Engineer: The target is the ATP synthase delta subunit from Thermotogota: MKNPSPKVLRVYAKALLTGDTAQTLKGLRILQEALSIERYRSVLFNPSVPKSERIAALTSLLRAESSYSEVLERFLEEVFEKRREKILLNLAQVFERLLAERRKGTEGTIYMPFPASEEQKAFVSQELSAYFERKGYEPPIRFAFVLQPGLLGGLKVSVDDHILDLSLQAQLLKAERHLNAEER

The starting design is a 65-residue minibinder: DEEEEEEEEVEQLQLQFRILWFFFQQGNGDYVLKMIKKLRKQVGDNPKLRRLLEEFERKVEKAAQ

In silico complex, binder last:
């Protein structure tokens, strides 16, 4: 049985981001600790043991530690179905890193052509946070304000690789699209 | 897809109108009027976007009286 790739680990970890993530992390740690015990390893990695018995052993352990959830049980069913039980050795750490990434939320930059008052900053941040949340960005959304006196196209906002388009760049893109349509 | 791009442009324009309206109420009327002129060039001949801009212009002009 080969060790799972980091990409596979992240796929399984992302699938667990539903529900009570603190309980899920606790459960993953309990499963990881169980695999440090030879008796558990010899059963869980033994293909001669039915999957249902292996899953039942792990869910019983989770229930005993008050860490059981339907999310984890369905996850274990998938793991044993795909013969990927070795992910349990490392998944807790990967999941913990994903949770830390999510708690960071989303950060962006608002470019202003004039110094904004605190009231203006609050209003603009509120409107843009709502906009980017609707576009699927992870809350909380925080903005740094940067004064750009030469900003010719009005308000500009940058979040990750997305730019909310209020600049001359947008006008240039529209003009380029019109020229291409006419050439056809 | 041009339809999806137009819907995005409409959403962004309406967001921009809400922000500009707030700036107008806060005393930044000169900035708002300058941006309206730039927005007229930006929306070009698109009839849906131009109609939205004209409605916003009327709102600003009425409030300025």
């Amino acid at each position: 049985m080969k060790n799972p790739s980091p990409k596979v680990l992240r796929v399984y970890a992302k699938a667990l981001l539903t529900g009570d993530t603190a309980q899920t992390l606790k459960g993953l740690r309990i499963l990881q600790e169980a695999l440090s015990i030879e008796r558990y390893r010899s059963v869980l990695f033994n293909p001669s043991v039915p999957k249902s018995e292996r899953i039942a052993a792990l869910t019983s352990l989770l229930r005993a530690e008050s860490s059981y959830s339907e999310v984890l049980e369905r996850f274990l069913e998938e793991v044993f179905e795909k013969r990927r039980e070795k992910i349990l050795l490392n998944l807790a750490q990967v999941f913990e890193r994903l949770l830390a990434e999510r708690r960071k939320g989303t950060e962006g930059t608002i470019y202003m052509p004039f110094p904004a008052s605190e009231e203006q900053k609050a209003f603009v941040s509120q409107e843009l946070s709502a906009y980017f949340e609707r576009k699927g960005y992870e809350p909380p959304i925080r903005f740094a304000f940067v004064l750009q006196p030469g900003l010719l196209g009005g308000l500009k906002v940058s979040v990750d690789d997305h730019i909310l388009d209020l600049s001359l760049q947008a006008q240039l893109l529209k003009a380029e699209r019109h020229l291409n349509a006419e050439e056809r | 897809d041009e339809e999806e791009e137009e819907e995005e442009e409409v959403e962004q324009l309406q967001l921009q109108f809400r922000i500009l309206w707030f700036f107008f109420q806060q005393g930044n009327g000169d900035y708002v009027l300058k941006m309206i002129k730039k927005l007229r060039k930006q929306v070009g001949d698109n009839p849906k976007l131009r109609r939205l801009l004209e409605e916003f212009e009327r709102k600003v002009e009425k409030a300025a009286q």

Where does it sit?

Analyst: All structures and outcomes here are computed predictions, not measurements. The binder's first helix lies against target F123, E127 and Y131 and reaches the loop leucines L155 and L166, while its glutamates form salt bridges with target R134, K135, K174 and R177. The following loop and second helix meet target P113, F114 and G154.

Engineer: What does N28I do in that binder loop?

Analyst: It is predicted to impair binding. The asparagine rests against target F114 and hydrogen-bonds to Q120. Isoleucine's side chain cannot make that bond, but the mutant has no reliable placement, so the cause is uncertain. The starting design remains the running best.

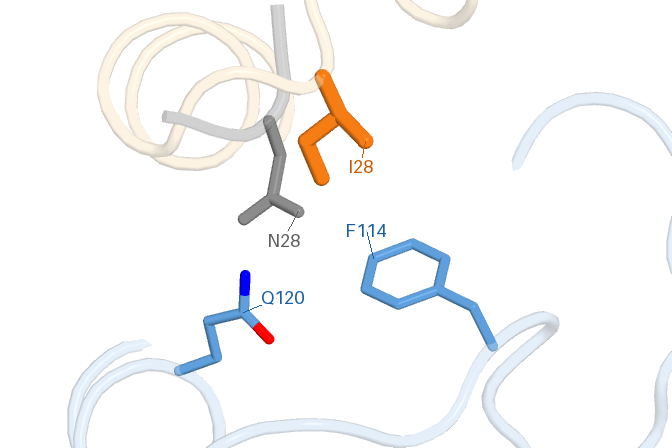
N28I beside target F114 and Q120, with the old side chain gray, the new one orange and target residues blue. These views use one predicted model apiece and draw its polar contacts as dashes; the description keeps to bonds found in a majority of the models.

Engineer: And Y31F, in the second helix?

Analyst: Predicted binding is about the same. Both rings lie against target P113 and F114, suggesting that the tyrosine hydroxyl adds little. The mutation is not kept.

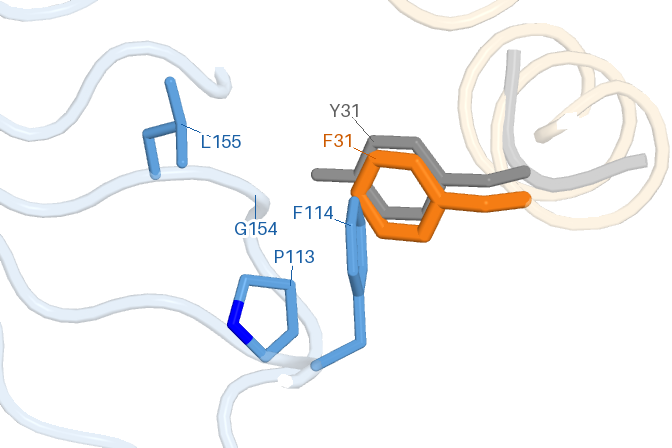
Y31F with target P113, F114, G154 and L155.

Engineer: What about Y31I?

Analyst: This also leaves predicted binding essentially unchanged. Isoleucine retains target F114 but gives up P113, so a nonaromatic hydrophobic side chain seems adequate here. The binder keeps Y31.

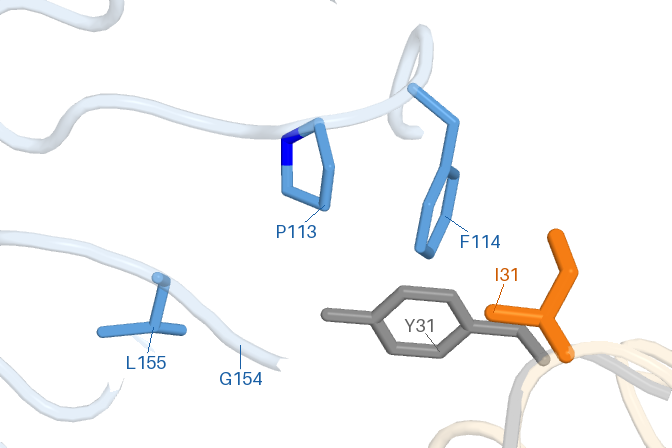
Y31I with target P113, F114, G154 and L155.

Engineer: How does E9L+V43I fare?

Analyst: The pair is predicted to improve binding and becomes the running best. In the first helix, binder E9 trades its salt bridge with target K174 for a leucine that only grazes it. Position 43, in the second helix, has no lasting target contact either way, and binder Q42 leaves target Q171. These contacts do not explain the gain, and neither mutation can be credited alone.

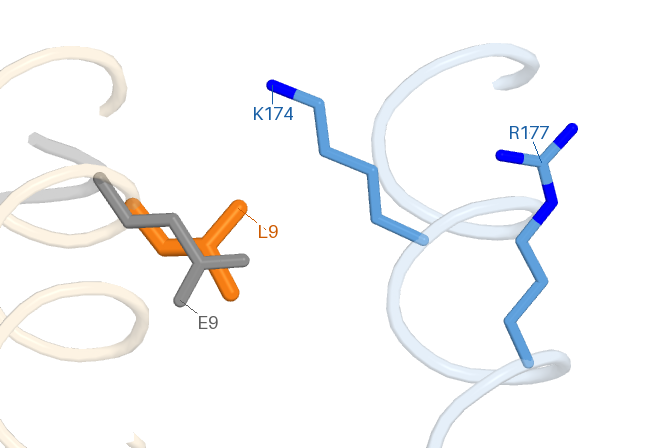
E9L with target K174 and R177.

Engineer: What comes of Q16Y, in the first helix?

Analyst: Binding is predicted to improve, and Y16 is carried forward. The glutamine only brushes target G153, G154, L166 and Q171, whereas tyrosine settles against L166. The binder also shifts, bringing its L9 onto target Q171 and its Q12 and L13 onto target L168. The broad ring may seat the helix better along this leucine-rich loop.

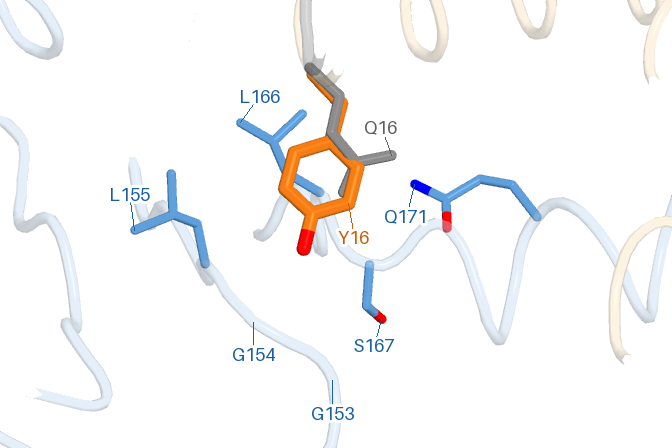
Q16Y with target G153, G154, L155, L166, S167 and Q171.

Engineer: What happens with F23D+K34R?

Analyst: This trial is predicted to impair binding severely and is dropped. Binder F23, in the first helix, nestles among target M112, F114, Q120 and V124; aspartate offers only a hydrogen bond to Q120. The packing just gained by binder L9, Q12 and L13 also goes. Position 34, in the second helix, makes no steady contact before or after. A charge in a largely nonpolar pocket is the likelier culprit, though this trial cannot separate the mutations.

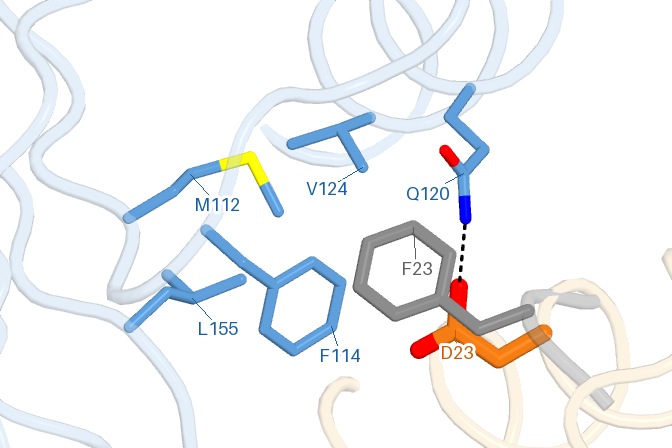
F23D with target M112, F114, Q120, V124 and L155.

Engineer: And E6R, early in the first helix?

Analyst: It is predicted to impair binding greatly, so E6 stays. Neither side chain holds a target contact. Elsewhere, binder Q12 and L13 leave target L168 for K174 and Q171 respectively, binder L9 loses target Q171, and binder Y16 gains a hydrogen bond to the backbone of target G153. The charge reversal may disturb the helix's seating, but no direct contact explains the loss.

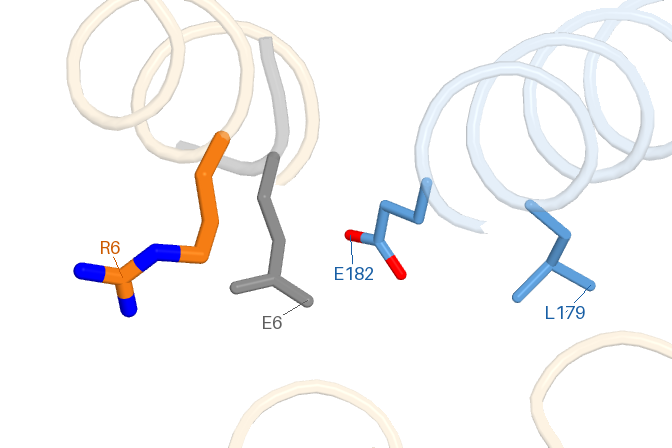
E6R with target L179 and E182.

Engineer: How about F23L?

Analyst: Leucine is predicted to impair binding sharply, and F23 is retained. The smaller side chain still meets target F114 and Q120 but loses M112 and V124, while binder L15 loses target L166. Hydrophobicity alone appears insufficient; the pocket seems to need the ring's size and shape.

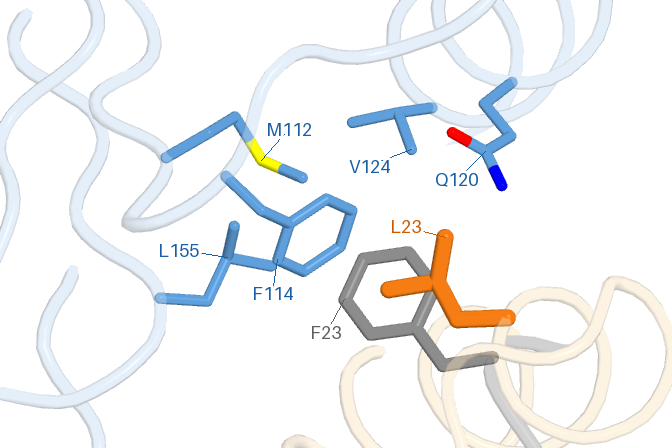
F23L with target M112, F114, Q120, V124 and L155.

Engineer: What does Y16M do?

Analyst: It is predicted to impair binding, so tyrosine stays. Methionine keeps target L166 and adds S167, and binder M35 gains target G153, but binder Q12 comes off target L168. A flexible chain may brace the helix less well than a rigid ring, despite the added contacts.

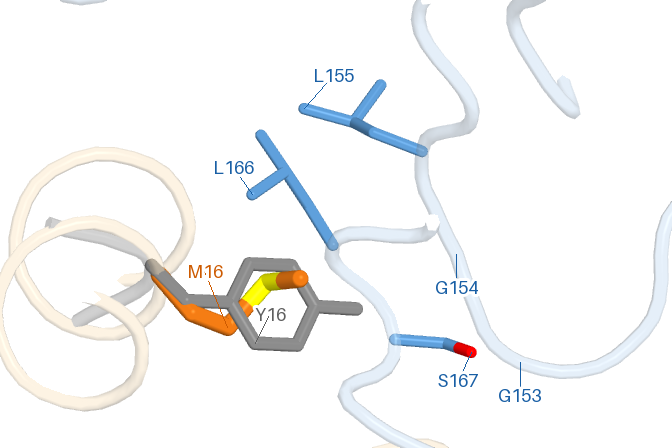
Y16M with target G153, G154, L155, L166 and S167.

Engineer: And L15N+P47Y?

Analyst: Together they are predicted to impair binding heavily, and both are discarded. Binder L15, in the first helix, lies against target E127, Y131 and L166, while binder P47, in the third, has no stable target contact. The mutant cannot be placed with confidence. Asparagine may spoil the nonpolar packing, or replacing proline may alter the fold.

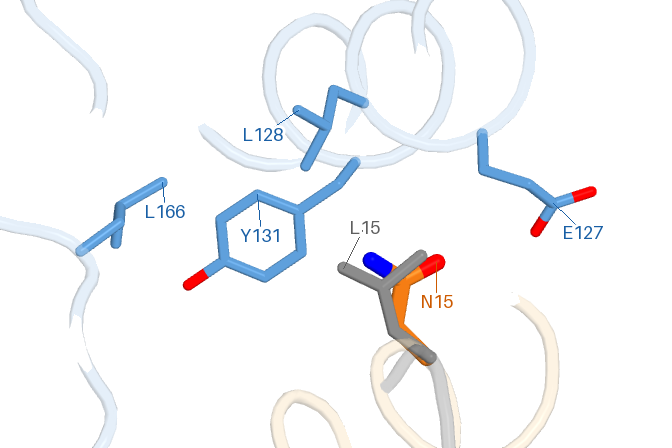
L15N with target E127, L128, Y131 and L166.

Engineer: What is the outcome of Y31W?

Analyst: Tryptophan is predicted to improve binding and joins the running best. It preserves the contacts with target P113 and F114 and extends to G154. Its larger ring system probably bridges these target loops in a way that tyrosine, phenylalanine and isoleucine do not.

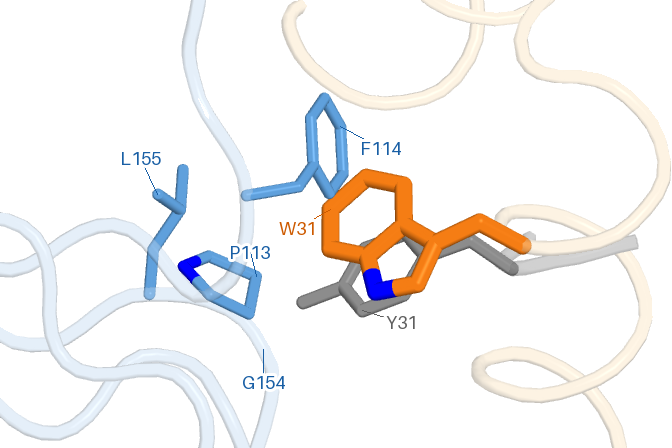
Y31W with target P113, F114, G154 and L155.

Engineer: What about F23D by itself?

Analyst: Alone, it is predicted to impair binding severely and is not kept. Packing against target M112, F114, Q120 and V124 again gives way to a hydrogen bond with Q120. Binder Q26 and N28 also lose their hold on this patch. The aspartate is thus enough for a large predicted loss without K34R.

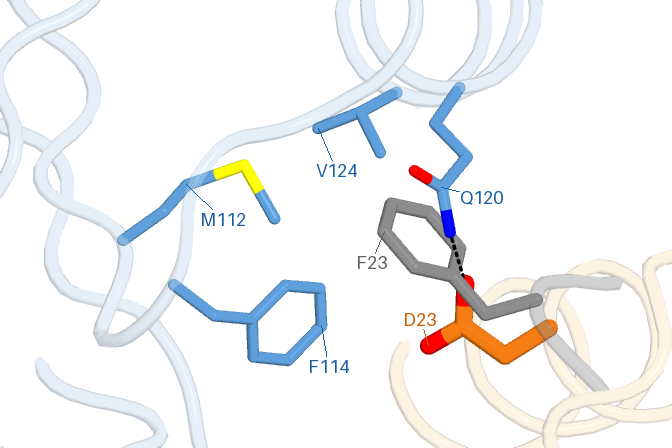
F23D with target M112, F114, Q120 and V124.

Engineer: How does N46R fare, in the loop before the third helix?

Analyst: Predicted binding hardly moves. The asparagine has no regular partner on the target, while arginine touches target L172 and hydrogen-bonds to its backbone. The cost of ordering a long side chain may offset that gain. The running best is unchanged.

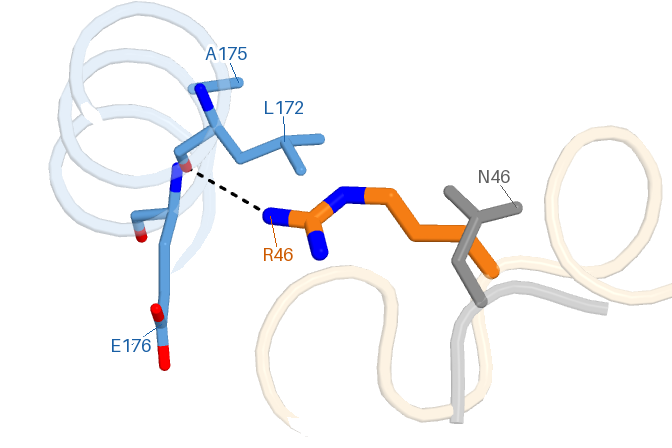
N46R with target L172, A175 and E176.

Engineer: And M35E+R50Q?

Analyst: The pair is about neutral for predicted binding and is not adopted. Binder M35, in the second helix, only skims target G153 and G154; glutamate instead hydrogen-bonds to target S167, and binder I19 gains target E127. Position 50, in the third helix, has no persistent contact in either form. The new bond may merely repay the cost of taking water from a charge.

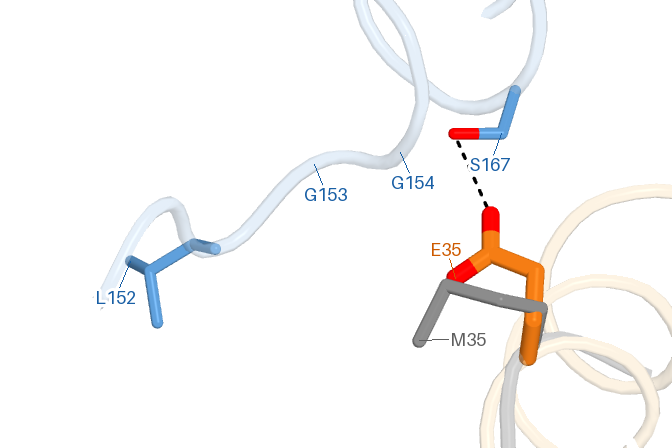
M35E with target L152, G153, G154 and S167.

Engineer: What does N28Y do?

Analyst: It leaves predicted binding roughly level, so N28 stays. Tyrosine keeps target F114 but loses the hydrogen bond to Q120, which binder Q26 now supplies, and binder F22 loses target E119. That compensation may be why tyrosine is tolerated where isoleucine is not; the asparagine's own bond appears dispensable.

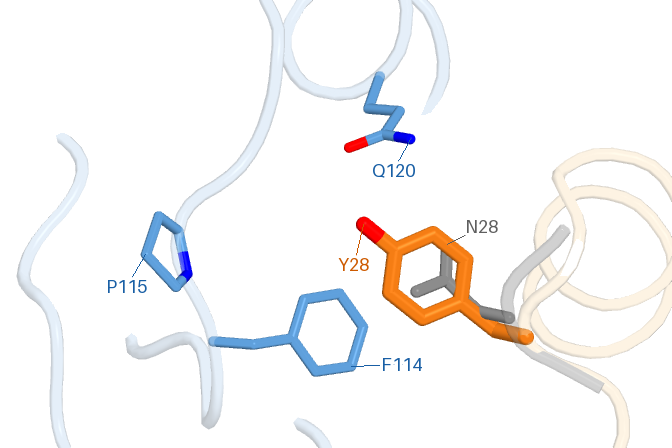
N28Y with target F114, P115 and Q120.

Engineer: What about L9F+I19M, both in the first helix?

Analyst: They are predicted to impair binding greatly and are set aside. Beforehand, binder L9 rests on target Q171 and binder I19 on target L155; afterward, no dependable binding arrangement emerges. Either replacement might crowd the interface, but their effects cannot be separated.

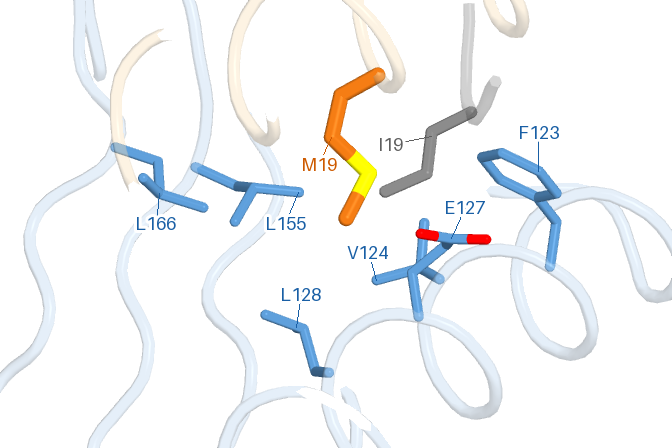
I19M with target F123, V124, E127, L128, L155 and L166.

Engineer: Which design is best overall?

Analyst: The one carrying E9L+Q16Y+Y31W+V43I, which has a confidently modelled interface and is predicted to bind far better than the start: DEEEEEEELVEQLQLYFRILWFFFQQGNGDWVLKMIKKLRKQIGDNPKLRRLLEEFERKVEKAAQ

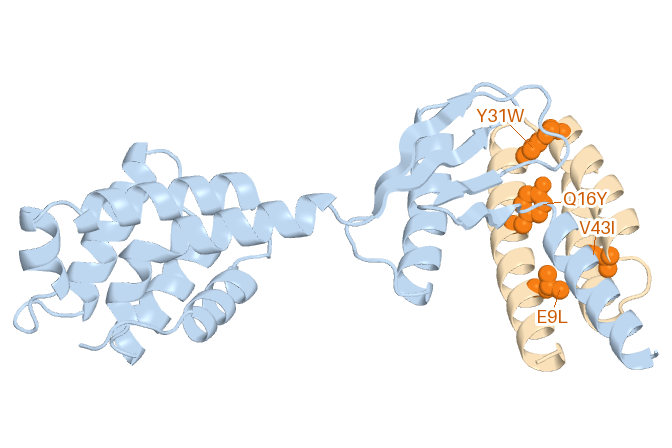
The final complex, with the target pale blue, the binder pale orange and side chains that differ from the start as orange spheres.

Engineer: So what does this target want from a binder?

Analyst: The predictions favor well-fitted aromatic side chains: binder F23 among target M112, F114, Q120 and V124, binder Y16 against target L166, and binder W31 spanning target P113, F114 and G154. They also favor retaining the binder's aliphatic L9, L15 and I19, though that evidence comes only from paired mutations, as does the case for I43. Alongside this packing, binder E11 pairs with target R134 and K135, binder R18 with target E127, and binder Q12 hydrogen-bonds to target Y131, but no trial varies them.

The predictions argue against aspartate or leucine at binder position 23, methionine at 16, isoleucine at 28 and arginine at 6. Extra hydrogen bonds from positions 35 and 46 bring no evident benefit. The clearest predicted gains come from larger rings lying against the target's loops.